# Mutations in a nanobody against a Microbacterium ester cyclase

The target, an ester cyclase from Microbacterium: MDPWEMHAWYAEYLEACNRHDLDAIRSFVDPDVRRAHLPGGIDAWMTGVVEVLDAFPDWQVRRIQLVAEDDRIAAHVRASGTHTGAFRGIRPTRRHVNVAEFSFLRLAGGRIAEFAGTTDHAALLAQLSD

The starting nanobody (VHH): EVKLVESGGGLVQPGGSLRLSCAASGRSIFRYTLGWYRQTPGKQRDLVAGIEVGDTTVYGDSVKGRFTISRDNTKNTVYLQMNSLKPEDTAVYYCAALIYRLSLGRVYDYWGQGTQVTVSS

Co-folded model of the target and the binder:
């Protein structure tokens, strides 16, 4: 895919994420996906997705900036939701959170084959503690 | 299937303005990643401006601050407002609509026939 086609791909990926469509999300990810400093594979990926959606059932991700080159995407997004389920040992606070996320992805065959990313967990935990 | 028809091209003096329109038929372009490209003879098509699902925009460095991409989903139309035109902006301008179809595992790309913009000194 050329860079602008990768933008179209990413838009559909985010749409699937924002519908909370687990089957569609799974289809965007290589079953043997590798993650920097995290357990790889589709099962670990989907466990992470379910944890977030259980804690923040209204979770939404808005694209801020996307750069595509060759088979790689660098993405800057903002993620938000209301904390109504247990998350990382924190009981529901009903607080609204809004955090930045940054990621590097490598695509193979229209699927995420490699992923390295970070969420501003310090900001997230601070928003939940107050 | 999406059919795209560009209009609004023409001859303009340096410093002038033009507004290109791209009318879509066949399907709503609401969910498409949209772009204006330009091509000069002997060169590859370059992205001039893009507008993504959710209305985030991108611009090529040479047009940033001078060109504005927008869309009107009710008219199924995408626009390129071109201000402060320079001779270097002379090209054929193409409208493009792209969508990834998960069920088919590929990007569909639809292109207009192009409209000529000429900026003469």
């Amino acid at each position: 895919m050329d860079p602008w086609e990768m933008h179209a791909w990413y838009a559909e990926y985010l749409e699937a994420c924002n519908r909370h469509d687990l089957d569609a999300i799974r289809s965007f990810v290589d079953p043997d996906v590798r993650r920097a400093h995290l357990p790889g594979g589709i099962d670990a990926w989907m466990t992470g997705v379910v944890e977030v959606l259980d804690a923040f059932p209204d979770w939404q991700v808005r694209r801020i900036q996307l750069v595509a080159e060759d088979d790689r995407i660098a993405a800057h997004v903002r993620a938000s939701g209301t904390h109504t389920g247990a998350f990382r040992g924190i009981r529901p606070t009903r607080r609204h959170v809004n955090v930045a996320e940054f990621s590097f992805l490598r695509l193979a065959g229209g699927r995420i084959a490699e992923f390295a990313g970070t969420t501003d967990h310090a900001a997230l935990l601070a928003q939940l503690s107050d | 299937e999406v059919k795209l028809v560009e209009s609004g091209g023409g001859l303009v003096q340096p410093g002038g303005s033009l507004r290109l329109s791209c009318a879509a038929s066949g399907r709503s372009i609401f969910r498409y990643t949209l772009g204006w490209y330009r091509q000069t003879p002997g060169k590859q098509r370059d992205l001039v401006a893009g507008i993504e699902v959710g209305d985030t925009t991108v611009y090529g460095d040479s047009v940033k601050g001078r060109f504005t991409i927008s869309r009107d989903n009710t008219k199924n139309t995408v626009y390129l407002q071109m201000n402060s035109l320079k001779p270097e902006d002379t090209a054929v301008y193409y409208c493009a609509a792209l969508i990834y179809r998960l069920s088919l595992g590929r990007v569909y790309d639809y292109w207009g026939q192009g409209t000529q913009v000429t900026v003469s000194s």

The site centred on the target's N-terminal helix, from Trp4 to Glu12, flanked by a second helix carrying Ala24, Ser27 and Phe28 and by a strand carrying Arg63. Numbering is sequential along each chain and follows no antibody scheme.

At the start, the binder's Thr33, Leu47, Glu52, Val58 and Leu98 gathered around target Trp4, while CDR3 reached across to the second helix. All structures and outcomes here came from computation, and none was measured in the laboratory. Each variant was made from, and compared with, the best design up to that point, called the template.

## E52D

Shortening Glu52 in CDR2 to aspartate greatly improved predicted binding, and this variant became the template. Like the glutamate, Asp52 lay against target Trp4 and His7, hydrogen-bonded to His7 and formed a salt bridge with Arg63. Binder Leu98 lost contact with Trp4. These contacts do not explain the gain, though a shorter acid may make the same interactions with less strain.

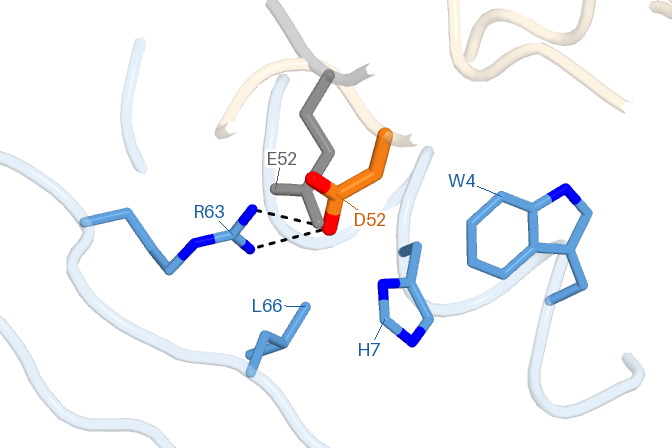
E52D beside target Trp4, His7 and Arg63, with the old side chain in gray, the new one in orange and target residues in blue. Each close-up shows one of several predicted models, with close polar atoms joined by dashes; some don't hold up in repeat predictions, and the text doesn't count them.

## G50W

With tryptophan in place of Gly50 in CDR2, the nanobody was predicted to bind far worse. The glycine had only grazed target Trp4, and the variant could not be placed reliably. There was probably no room for a second indole beside the target's own.

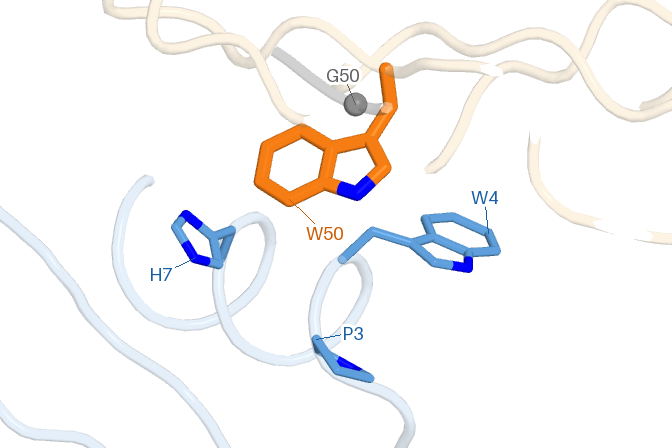
G50W with target Pro3, Trp4 and His7.

## G35Y+D52Q

Tyrosine at 35 in CDR1, combined with glutamine at 52, gave a much poorer predicted binder. Gly35 had made no lasting target contact, whereas Asp52 had engaged target Trp4, His7 and Arg63. No dependable model of the complex emerged, so the added bulk, the lost charge or both could have been responsible.

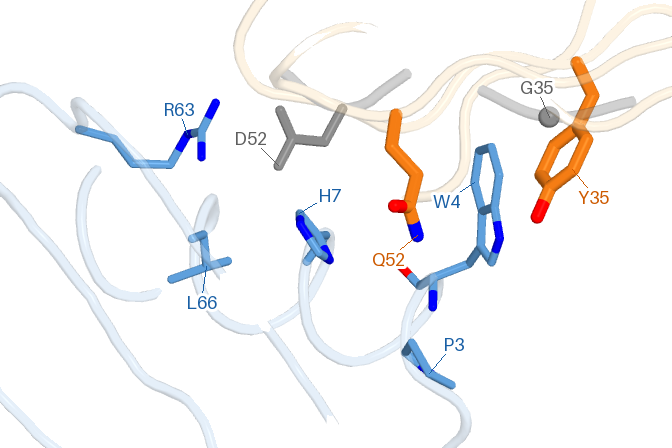
G35Y+D52Q with target Trp4, His7 and Arg63.

## V107H

Replacing Val107 in CDR3 with histidine sharply reduced predicted binding. The valine had rested on target Met1 and Glu5, at the start of the first helix. The variant's position on the target was uncertain, but a larger, more polar ring plausibly fitted this spot poorly.

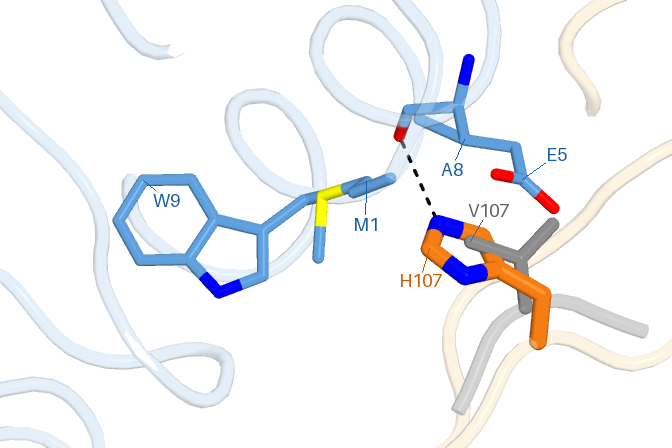
V107H among target Met1, Glu5, Ala8 and Trp9.

## D52L

Leucine at binder position 52 was predicted to be very harmful, and it left the binding mode unresolved. Leucine branches much as aspartate does, but its side chain can neither hydrogen-bond to target His7 nor pair with Arg63. Shape alone was apparently not enough.

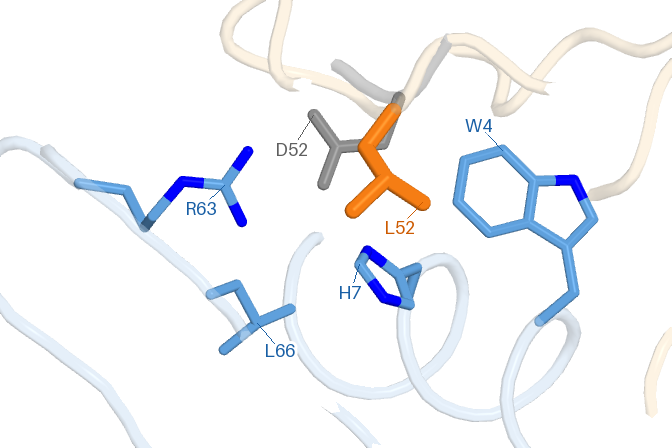
D52L, superposed on the template's pose, with target Trp4, His7 and Arg63.

## F30S+G54E

Serine at 30 in CDR1 together with glutamate at 54 in CDR2 made a better predicted binder, and both mutations entered the template. Position 30 had no persistent target contact before or after. Gly54 had only brushed target Arg63, and Glu54 now packed against it, although without a salt bridge. That contact is a plausible source of the gain, but neither mutation was tested alone.

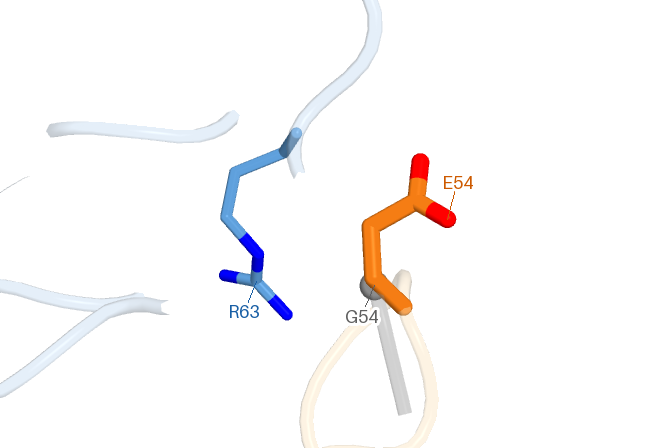
G54E next to target Arg63.

## G50A+D52T

The variant with alanine at 50 and threonine at 52 was far inferior by the score, and its complex could not be modelled with confidence. Threonine lacks the charge with which Asp52 had met target Arg63, and even a methyl group at 50 might crowd target Trp4. The two effects could not be separated.

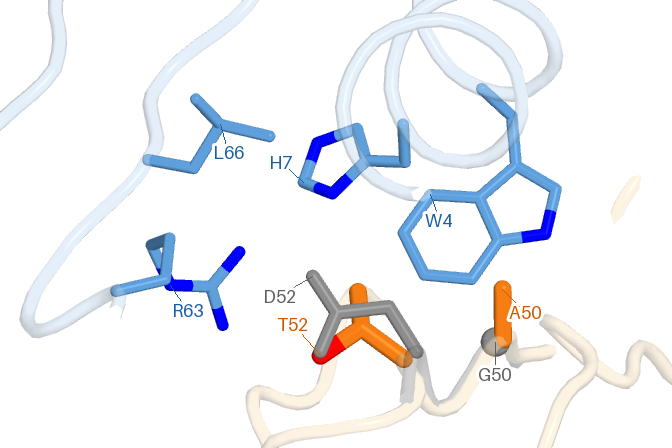
G50A+D52T, overlaid on the template's pose, with target Trp4, His7 and Arg63.

## Y100F

Removing the hydroxyl from Tyr100 in CDR3 reduced predicted binding by a wide margin. Phe100 still lay against target Trp9, Glu12 and Phe28, but binder Thr33 lost its hydrogen bond to the backbone of target Ala8. The hydroxyl may have helped seat the nanobody on the helix, though the ring's own contacts offered no explanation.

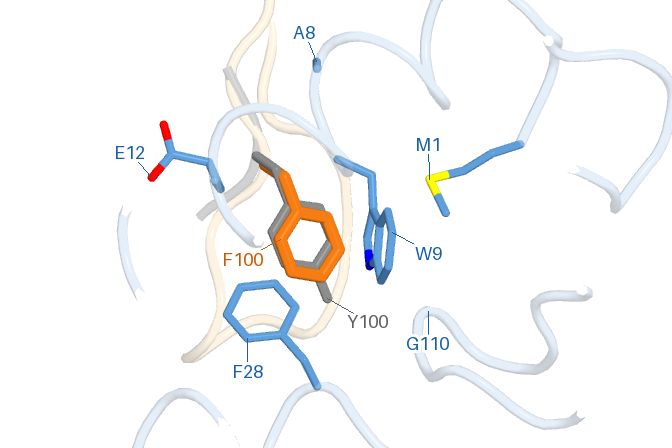
Y100F with target Ala8, Trp9, Glu12 and Phe28.

## D109Y

Exchanging Asp109 in CDR3 for tyrosine was predicted to be helpful, and the mutation was carried forward. The aspartate had no regular partner on the target. Tyr109 packed against target Glu5 and hydrogen-bonded to it, while binder Val107 gained contact with target Ala8. A long, neutral hydrogen-bond donor probably suited this acidic patch better than another carboxylate.

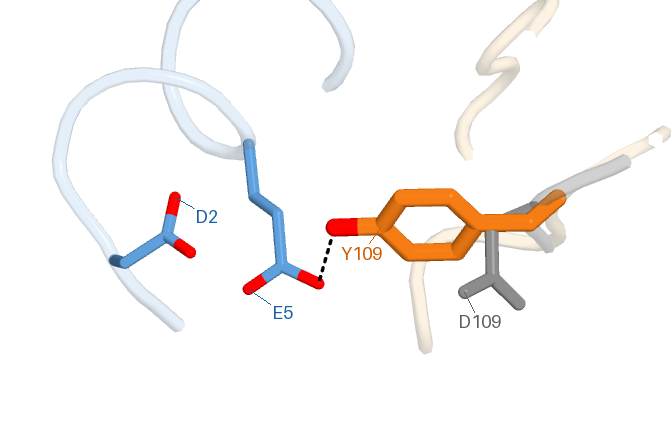
D109Y near target Asp2 and Glu5.

## L102V

Predicted binding was essentially unchanged when Leu102 in CDR3 became valine, and the template kept its leucine. Leu102 had spanned target Ala24, Ser27 and Phe28, whereas valine reached only Phe28. The contacts with Ala24 and Ser27 therefore seemed to contribute little.

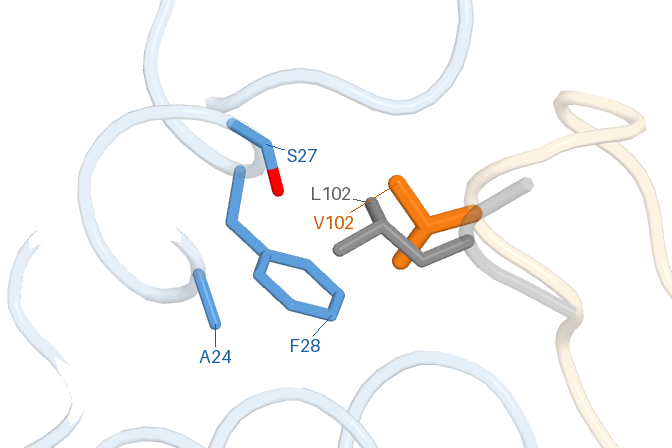
L102V facing target Ala24, Ser27 and Phe28.

## V107Y

A tyrosine at binder position 107 produced a far poorer predicted binder. Valine had sat on target Glu5 and Ala8. The tyrosine kept Glu5 and reached Met1 and Trp9 but left Ala8, which binder Leu98 now touched. Taken with the histidine variant, this suggested that a compact side chain fitted against the helix better than a ring.

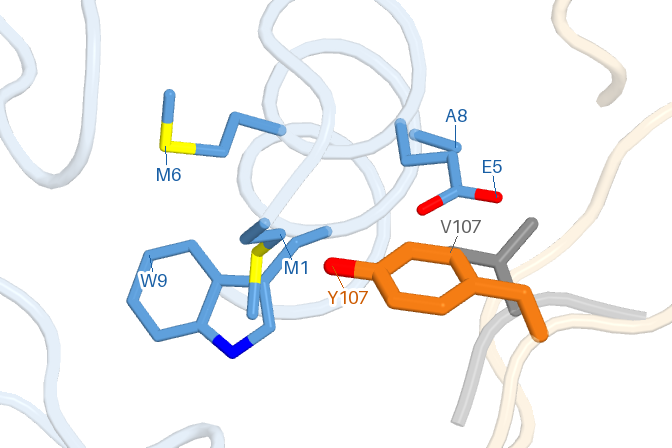
V107Y with target Met1, Glu5, Ala8 and Trp9.

## D52E

Returning binder position 52 to glutamate reduced predicted binding. Glu52 retained target Trp4 and the salt bridge to Arg63 but no longer engaged His7. Binder Val53 lost target Ala11, and binder Thr56 lost its hydrogen bond to Arg63, although the backbone of binder Leu34 gained one to Trp4. The extra methylene appeared to shift CDR2 out of its preferred fit.

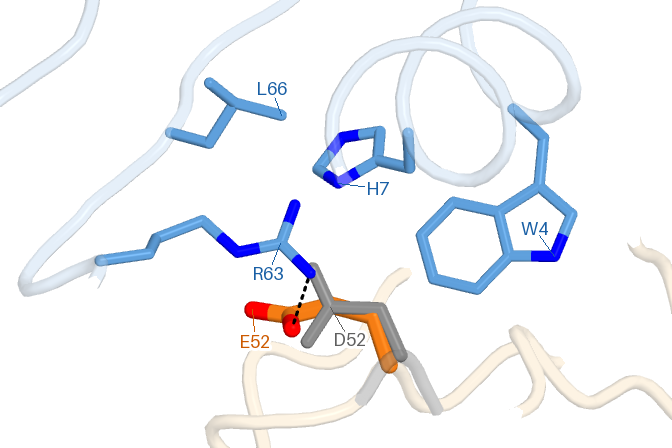
D52E beside target Trp4, His7 and Arg63.

## Y100V

With valine replacing Tyr100, the nanobody was predicted to bind much worse. Val100 still touched target Trp9 and Glu12, adding a backbone hydrogen bond to the latter, but fell short of Met1 and Phe28. Binder Asp52, Val53 and Leu102 also lost their packing against target His7, Ala11 and Ala24, respectively. New contacts from binder Leu34 and Leu98 did not compensate, perhaps because the tyrosine's length was needed to bridge the two helices.

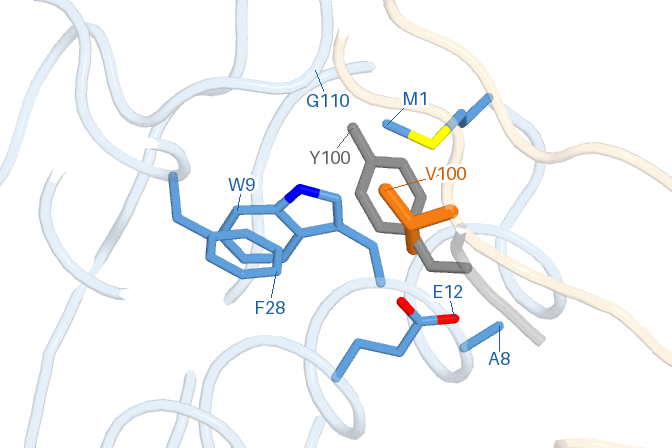
Y100V with target Met1, Trp9, Glu12 and Phe28.

## E54D+L102P

Aspartate at 54 paired with proline at 102 was inferior by the score. Asp54 formed a salt bridge with target Arg63, where glutamate had simply packed, but binder Thr56 lost its hydrogen bond to that arginine. Pro102 kept target Phe28 and traded Ala24 and Ser27 for Glu12. Since valine had given up the same contacts harmlessly, proline's backbone constraint or the rearrangement at Arg63 seemed the likelier cost.

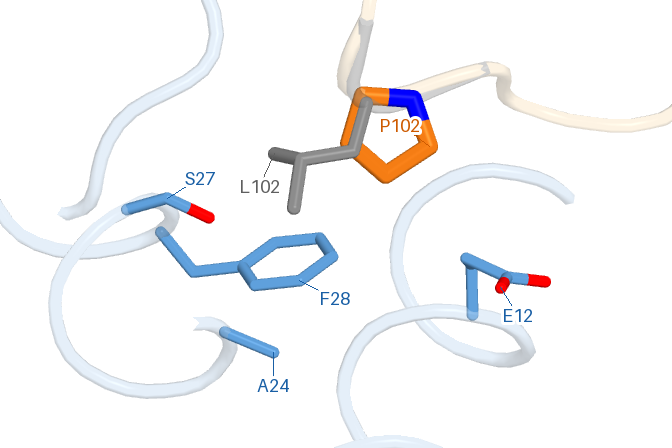
L102P with target Glu12, Ala24, Ser27 and Phe28.

## D52N+T56M

Introducing asparagine at 52 and methionine at 56, both in CDR2, was predicted to be harmful. Asn52 preserved the contact with target Trp4 and the hydrogen bond to His7, but not the salt bridge to Arg63. Met56 lay against target Gln65 and Leu66, giving up the threonine's hydrogen bond to Arg63. Binder Glu54 picked up a salt bridge to the arginine, which apparently did not offset these losses, though each mutation's share remained unknown.

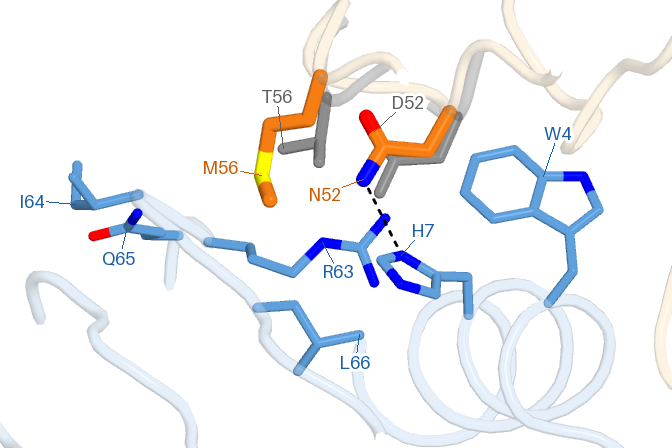
D52N+T56M with target Trp4, His7, Arg63, Gln65 and Leu66.

## E54A+Y108Q

Alanine at 54 with glutamine at 108 in CDR3 left predicted binding about the same, so the template stood. Ala54 still packed against target Arg63, neither residue at 108 held a steady target contact, and binder Val107 lost target Ala8. Unless the mutations offset each other, position 54 did not need a charge.

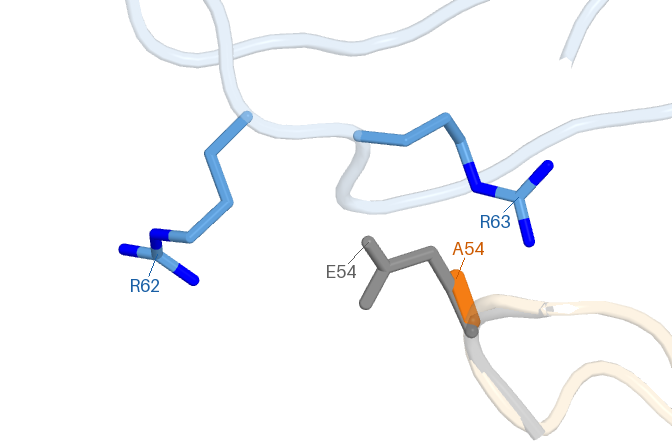
E54A beside target Arg62 and Arg63.

## The final design and the target's preferences

The best design carried F30S+E52D+G54E+D109Y: EVKLVESGGGLVQPGGSLRLSCAASGRSISRYTLGWYRQTPGKQRDLVAGIDVEDTTVYGDSVKGRFTISRDNTKNTVYLQMNSLKPEDTAVYYCAALIYRLSLGRVYYYWGQGTQVTVSS

It was predicted to bind far better than the starting nanobody, and its interface was modelled with confidence.

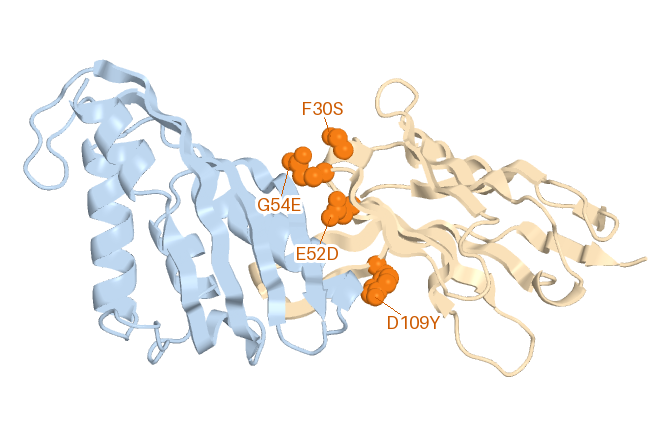
The whole final complex, with the target in pale blue, the binder in pale orange and the side chains that differ from the start as orange spheres.

The predictions favored a binder that surrounded target Trp4 with Thr33, Leu47, Asp52 and Val58 and kept glycine at 50. Position 52 called for a short acid, able to engage target His7 and Arg63 together, with binder Thr56 also hydrogen-bonding to the arginine. At 54, packing against Arg63 seemed sufficient.

In CDR3, the models preferred tyrosine at 100, hydroxyl included, across target Trp9, Glu12 and Phe28, along with a compact valine at 107 and a tyrosine at 109 to meet target Glu5. Either leucine or valine served at 102 against target Phe28.

They disfavored a longer or uncharged residue at 52, bulk at 50, rings at 107 and trimming Tyr100. Tyrosine at 35, aspartate at 54, methionine at 56 and proline at 102 appeared only in poorer-scoring pairs, so the case against each was less certain.